The starting design was an antibody Fv set against a periplasmic protein from Helicobacter. All structures and binding effects described here were predicted by computation, and none was measured.

Target sequence: MCTGLLAESNPFESKSDKELIDMAGKVVPNQVPDYKMELYKRTKKMKPEQRKKFYEKVMASADKNTANMTMEDFGKRMEAIHAAMKARIAKMTRAQFKASGLFWDRGPHGPGCPCDHGPHGDHKPPHPHD

Starting design: VH: EVQLVQSGAEVKKPGESLKISCKGSGYGDDDPLTGWVRQMPGKGLEWMGIINFFNFMARYSPSFQGQVTISADKSISTAYLQWSSLKASDTAMYYCARISIEIVVIDVFQYWGQGTLVTVSS VL: QSVLTQPPSVSGAPGQRVTISCTGSSSLTRKSDDVHWYQQLPGTAPKLLIYGNKNRPSGVPDRFSGSKSGTSASLAITGLQSEDEADYYCQSEDYFLGLFVFGGGTKLTVL

Here is the predicted structure of the unmutated complex.
Amino acid sequence: MCTGLLAESNPFESKSDKELIDMAGKVVPNQVPDYKMELYKRTKKMKPEQRKKFYEKVMASADKNTANMTMEDFGKRMEAIHAAMKARIAKMTRAQFKASGLFWDRGPHGPGCPCDHGPHGDHKPPHPHD
Amino acid sequence: EVQLVQSGAEVKKPGESLKISCKGSGYGDDDPLTGWVRQMPGKGLEWMGIINFFNFMARYSPSFQGQVTISADKSISTAYLQWSSLKASDTAMYYCARISIEIVVIDVFQYWGQGTLVTVSS
Amino acid sequence: QSVLTQPPSVSGAPGQRVTISCTGSSSLTRKSDDVHWYQQLPGTAPKLLIYGNKNRPSGVPDRFSGSKSGTSASLAITGLQSEDEADYYCQSEDYFLGLFVFGGGTKLTVL
């Protein structure tokens, strides 16, 4: 029965801001869409500078939590997240998509994604400006 | 009607700084992703980077990382592209553009600015 | 920056069909990456022509169509008209790197 799952609250709704930040980069790929939507829900209430600081913490946490992954495992993770995002967005109405916040953070590379390197790159990810 | 209006053409000397602008209008409270694209004389389009007006995070093409600064002022719906020290090789047309969204919930990338010609010569 | 390869030029007579190819290297373009197409008329800004491999925005004639197979995409133009003479660019979103990459462009000449 799928009705209960569609009616359920976001599973990250009960997490503190610190918990959400600390889990960046560790969220299982199938849950990444709900994670991103909860980040949006919380941060859209913030003043712009507060929001910027929050996402900077998310980015730093994701970098730390993924730093020891091989490039192969990181690539597999990014592909799994991509598939999960596409599948979730495909089920949304246009109104739901606009309300979700996923339109600005639609890939595996949302806030905190450090990936400007492919399998052949050996450079550190670029540091965002502003 | 959604519009992107860029600042006017610039004639500069090597070593000078420059900040060009891209002002959006005609969309409600949307927080668009705005990108910058370079077109050198007689050449193709090159993606420089994007700025997210929601979280103010910029992301750069590797070729342009450290070469330019992309920023935004959400209060006036304006994105910026900035050089601290121009080179003759920066001579090009610069376009701003709204990034396409794969799923058509918001207008897909239909709007480009008119371009800003930057000429850098000794 | 990733490379998408397009032929430098193509040509066709009015009424004919032409295709413009867009091929990525395997390391920089994945099967799951979408391809978009832009038309740039002389002296103007680019205009979105095809998005998500095959979708036409409102106002784009149905004689423009797109397709993608693996790491290769194609823009087809049927019923060529003189106003189709322009530069055409493909663009992919390298989802792994979160970057946008343009092809080198194809000049279409209508004979």

Binder residues carry H: for the heavy chain or L: for the light chain, and target residues have no prefix. Numbering runs sequentially along each chain and follows no antibody scheme.

CDR-H2 lay against the target's helices, with H:Phe54 among Tyr40, Thr43, Lys44, Arg51, Tyr55 and Trp104. CDR-L3 hydrogen-bonded through its backbone to His109 in a target loop. Salt bridges joined L:Arg30 to Glu79 and L:Glu93 to Arg106. This design was the first template, meaning the best design so far, on which each round's edits were made.

## Round 1: H:F54E

With H:F54E in CDR-H2, predicted affinity was about unchanged. Glutamate gave up the ring's broad packing and hydrogen-bonded to Tyr40. The binder shifted, bringing H:Ile50 onto Trp104 and H:Asn55 and H:Met57 to Arg51, which may have offset the loss.

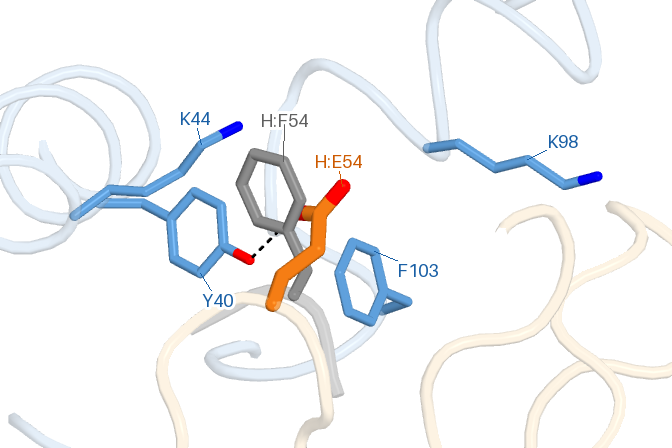
H:F54E near Tyr40, Lys44, Lys98 and Phe103, with the old binder overlaid on the new pose, the old side chain gray, the new one orange and target residues blue. In every panel, a dashed line is a polar contact in that particular model; the description keeps to bonds found in a majority of the models.

## Round 2: H:I103N

The CDR-H3 edit H:I103N ranked level with the template. Neither isoleucine nor asparagine held a steady target contact, so polarity probably mattered little here. The pose moved and shed backbone hydrogen bonds to Arg51 and His109 without evident cost.

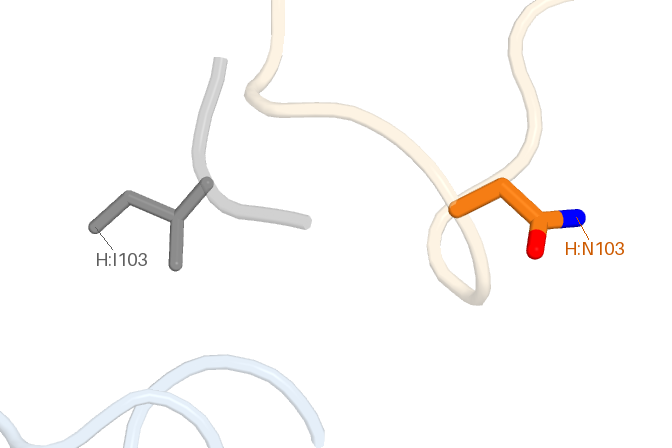
H:I103N, with the old binder overlaid on the new pose and no target residue near enough to draw.

## Round 3: H:F54L and L:Y95A

Combining H:F54L with L:Y95A in CDR-L3 gave a design predicted to bind worse. In the template, H:Phe54 filled the site around Tyr40 and Trp104, while L:Tyr95 rested on His82. The edited binder could not be placed reliably, leaving its contacts unknown. Removing both rings may have cost too much packing, but neither edit could be blamed alone.

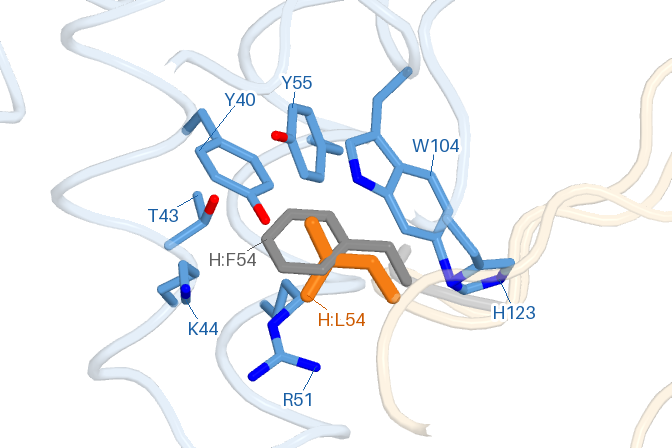
H:F54L with Tyr40, Thr43, Lys44, Arg51, Tyr55, Trp104 and His123.

## Round 4: L:Y95N

L:Y95N left predicted binding much as it was. Asparagine still lay against His82, although the backbone hydrogen bonds from this position and L:Phe96 to His109 disappeared. A smaller polar side chain apparently sufficed beside His82.

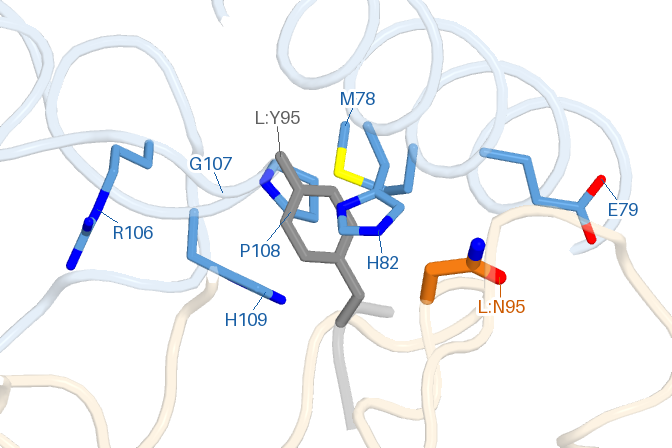
L:Y95N with Met78, Glu79, His82 and the loop from Arg106 to His109.

## Round 5: H:N52R

By the model, H:N52R in CDR-H2 made the design neither more nor less likely to bind. Asparagine had packed against Trp104, whereas arginine hydrogen-bonded to that residue's backbone. L:Phe96 lost its bond to His109 as the pose shifted, and the exchange seemed roughly even.

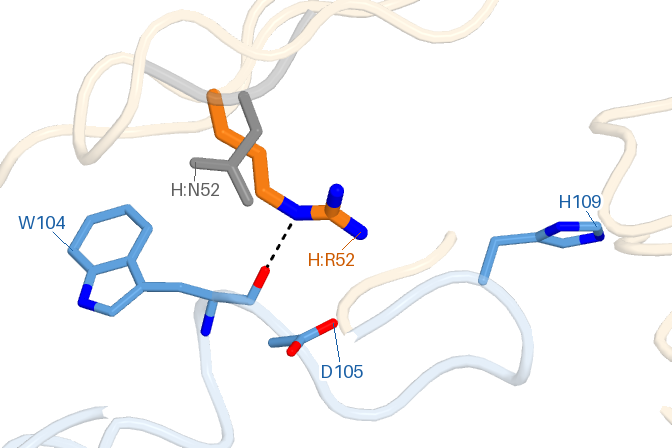
H:N52R beside Trp104, Asp105 and His109.

## Round 6: L:R30I

The design carrying L:R30I in CDR-L1 ranked about the same, so the starting design remained the template. Arginine's salt bridge to Glu79 vanished, and isoleucine found no lasting partner. Salt bridges often yield little net benefit because both charges must give up water, which may have applied here.

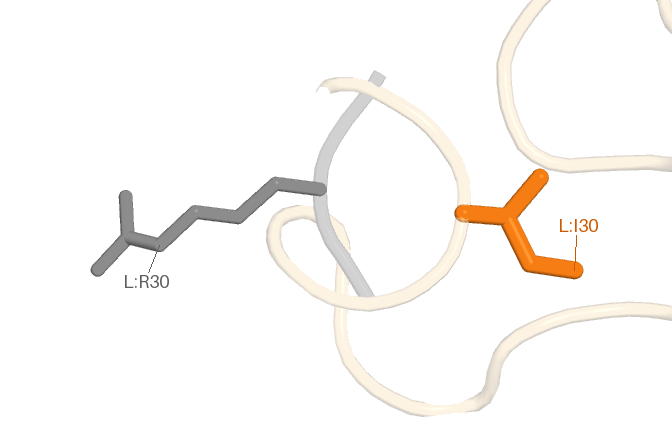
L:R30I, with the old binder overlaid on the new pose and no target residue within drawing range.

## Round 7: H:R59F

With H:R59F in CDR-H2, predicted affinity increased, and this design became the template. Arginine had only grazed His109. Phenylalanine packed against Met59, His109, Gly110 and Cys115, a patch whose sulfur-containing side chains and histidine ring plausibly suited an aromatic group better than a charge.

The binder also shifted, gaining a salt bridge from L:Asp34 to Lys86 and losing the backbone bonds from L:Phe96 and L:Leu97 to His109. The benefit therefore need not have been entirely local.

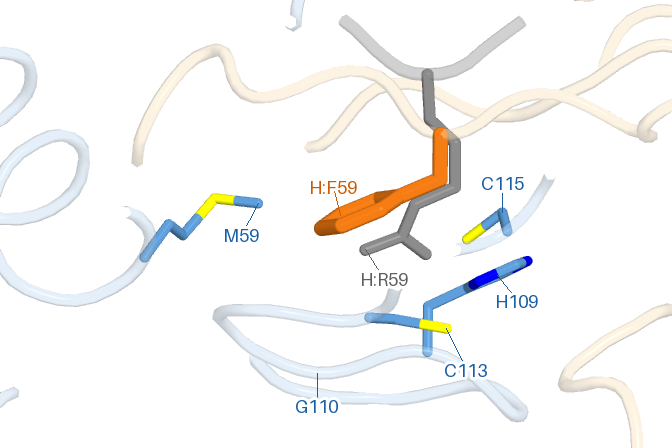
H:R59F with Met59, His109, Gly110, Cys113 and Cys115.

## Round 8: H:F56L and H:V104L

Pairing H:F56L in CDR-H2 with H:V104L in CDR-H3 made no clear difference to predicted affinity. H:Leu56 rested on Pro48, where phenylalanine had only brushed Lys52. H:Leu104 kept valine's contact with Phe97 but traded Ile89 for Arg94, and H:Ile101 also reached Phe97. These hydrophobic swaps seemed merely to redistribute packing, and neither was kept.

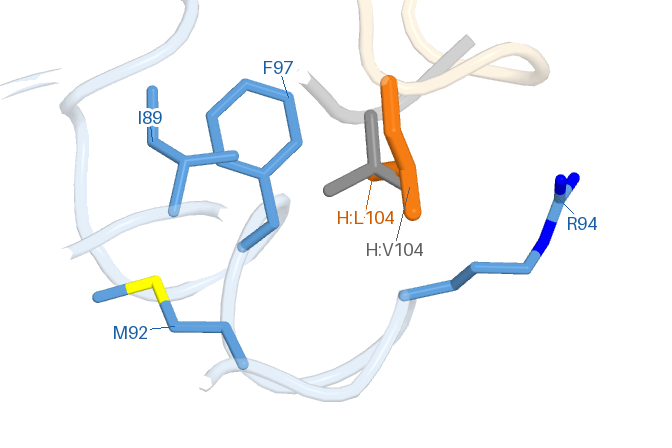
H:V104L with Ile89, Met92, Arg94 and Phe97.

## Round 9: H:L33N and H:F54Y

Combining H:L33N in CDR-H1 with H:F54Y gave a design predicted to bind more tightly, and both edits were carried forward. Leucine had scarcely reached Arg106, whereas asparagine hydrogen-bonded to its backbone. Tyrosine retained all of phenylalanine's packing partners and added hydrogen bonds to Thr43 and the backbone of Lys44.

Each edit supplied a polar group where the target offered a partner, and tyrosine did so without sacrificing the ring. That was a plausible source of the gain, though the share of each edit remained unknown.

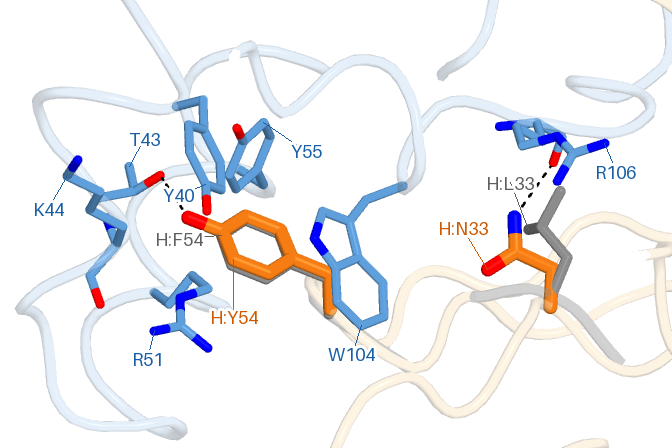
H:F54Y and H:L33N with Tyr40, Thr43, Lys44, Arg51, Tyr55, Trp104 and Arg106.

## Round 10: H:I106G

The CDR-H3 edit H:I106G ranked higher and entered the template. Isoleucine and glycine both made only glancing contact with Arg106, so local contacts did not explain the result.

Elsewhere, a shift in pose brought H:Pro32 onto Phe103, let H:Asn33 hydrogen-bond to the backbone of Trp104, and joined the backbone of H:Tyr54 to Arg51. Glycine has no side-chain bulk and allows unusual backbone angles, so it may have let the neighboring loops settle against the target.

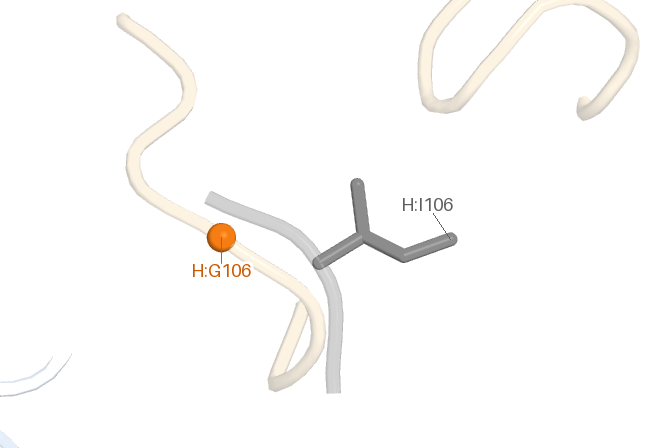
H:I106G, with no target residue close enough to be shown.

## Round 11: H:F59V and L:D94V

Predicted affinity held steady when H:F59V was paired with L:D94V in CDR-L3, and neither was adopted. H:Val59 kept His109 but lost the ring's contacts with Met59, Gly110 and Cys115. Position L:94 only skimmed Pro108 before and after. A smaller nonpolar residue may have been enough at H:59, or the light-chain edit may have masked a loss.

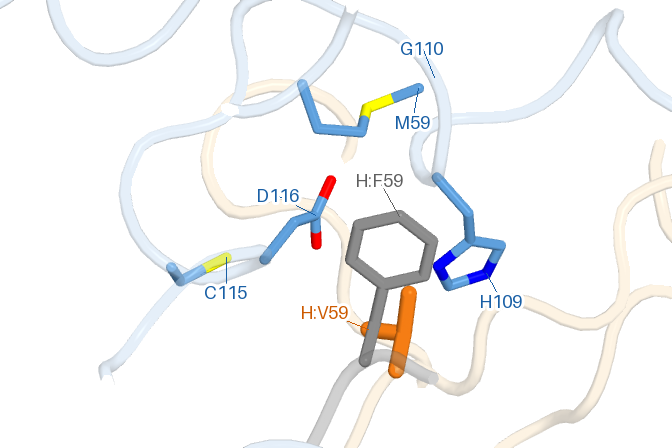
H:F59V with Met59, His109, Gly110, Cys115 and Asp116.

## Round 12: H:I103L and H:D107Y

With H:I103L and H:D107Y together in CDR-H3, predicted affinity decreased. The template had held Arg106 through a backbone hydrogen bond from H:Ile103 and a salt bridge from H:Asp107, which also packed against Gly107. Both replacements touched the target loop only lightly.

In the shifted pose, H:Ile50 gained Pro111, but H:Phe59 left His109 and Cys115, and H:Phe56 left Lys52. Replacing a compact counter-charge with a bulky ring was a plausible cause, although the edits were not tested separately.

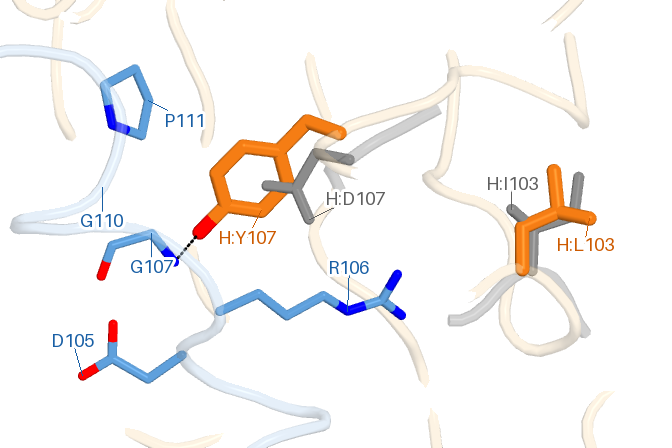
H:D107Y and H:I103L with Asp105, Arg106, Gly107, Gly110 and Pro111.

## Round 13: H:Y54E

The H:Y54E design was predicted to bind more weakly than the template. Glutamate formed a salt bridge with Arg51 and still touched Tyr40 and Trp104. However, it lost tyrosine's hydrogen bonds to Thr43 and the backbones of Tyr40 and Lys44, along with much of the packing.

Glutamate had matched phenylalanine in round 1. Here it replaced a ring that also made hydrogen bonds, in a different template, so there was probably more to lose.

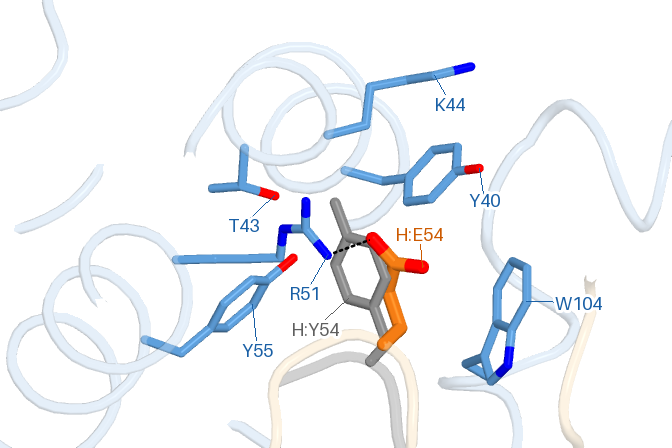
H:Y54E among Tyr40, Thr43, Lys44, Arg51, Tyr55 and Trp104.

## Round 14: L:F96S

L:F96S in CDR-L3 ranked alongside the template. Serine stayed against Gly75 and Glu79 but no longer reached Glu72. As the pose moved, the gains included H:Trp47 and H:Ile50 on Pro108, and the losses included H:Pro32 on Phe103 and H:Phe59 on Cys115. This acidic stretch of helix did not appear to need an aromatic partner.

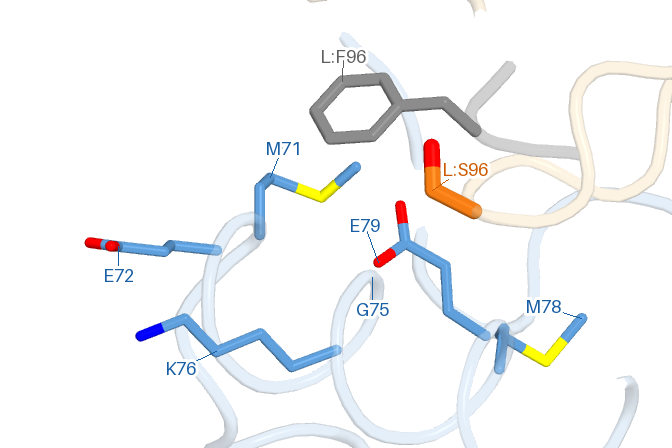
L:F96S with Met71, Glu72, Gly75, Lys76, Met78 and Glu79.

## Round 15: H:I101M

After H:I101M in CDR-H3, the design was predicted to bind about equally well. Methionine packed against Phe103 as isoleucine had, suggesting that either nonpolar side chain could cover the ring. H:Asp30 lost its contact with Trp104 at no apparent cost.

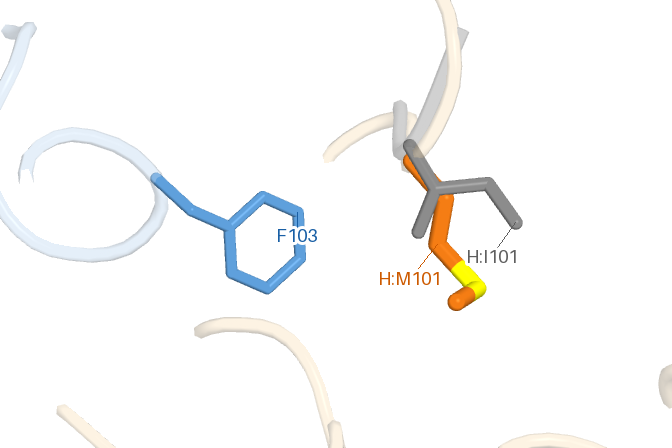
H:I101M beside Phe103.

## Round 16: H:F56L

Made on its own, H:F56L left predicted affinity essentially unchanged. Phenylalanine had lain against Pro48 and Lys52 in this template, and leucine kept only Lys52. The Pro48 contact seemed to contribute little.

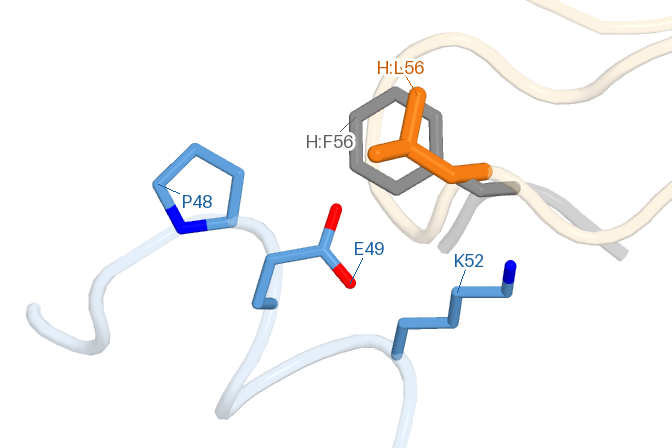
H:F56L with Pro48, Glu49 and Lys52.

## Round 17: H:F56S

H:F56S ranked on a par with the template. Serine retained Lys52 and lost Pro48, while H:Gln65 picked up a contact with Gly121. Since a small polar residue did about as well as leucine or phenylalanine, hydrophobic bulk was probably dispensable here.

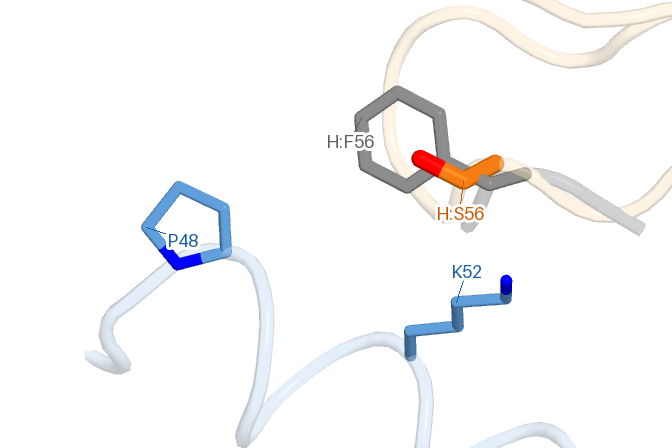
H:F56S with Pro48 and Lys52.

## The final design

The best design was the template established in round 10, carrying H:L33N, H:F54Y, H:R59F and H:I106G. It ranked far higher than the starting design, and its interface was predicted with confidence.

Final design: VH: EVQLVQSGAEVKKPGESLKISCKGSGYGDDDPNTGWVRQMPGKGLEWMGIINFYNFMAFYSPSFQGQVTISADKSISTAYLQWSSLKASDTAMYYCARISIEIVVGDVFQYWGQGTLVTVSS VL: QSVLTQPPSVSGAPGQRVTISCTGSSSLTRKSDDVHWYQQLPGTAPKLLIYGNKNRPSGVPDRFSGSKSGTSASLAITGLQSEDEADYYCQSEDYFLGLFVFGGGTKLTVL

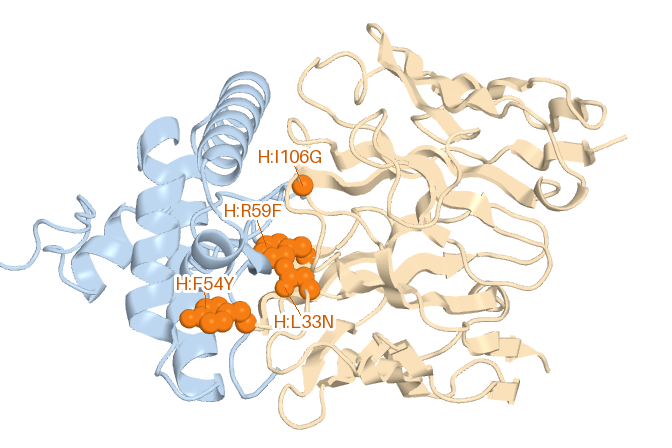
The whole final complex, with the target pale blue, the binder pale orange and side chains that differ from the start as orange spheres.

## What this target wants

The predictions favored an interface built around the heavy-chain loops. At H:54 they favored tyrosine, whose ring packed between the helical residues and Trp104 while its hydroxyl found hydrogen-bond partners. It arrived together with asparagine at H:33, a small polar side chain that reached the target's backbone. At H:59, phenylalanine was preferred to arginine against Met59 and the His109 loop, though valine was tolerated in a paired edit. In CDR-H3, the predictions favored glycine over isoleucine at H:106, and keeping H:Ile103 and the acidic H:Asp107 against Arg106.

There was more freedom at H:52, H:56, H:101, L:30, L:95 and L:96, where the single edits tried left predicted binding about the same. The changes to avoid, by the model, were replacing H:Tyr54 with glutamate, stripping the rings from H:54 and L:95 together, and making the paired CDR-H3 change that loosened the hold on Arg106.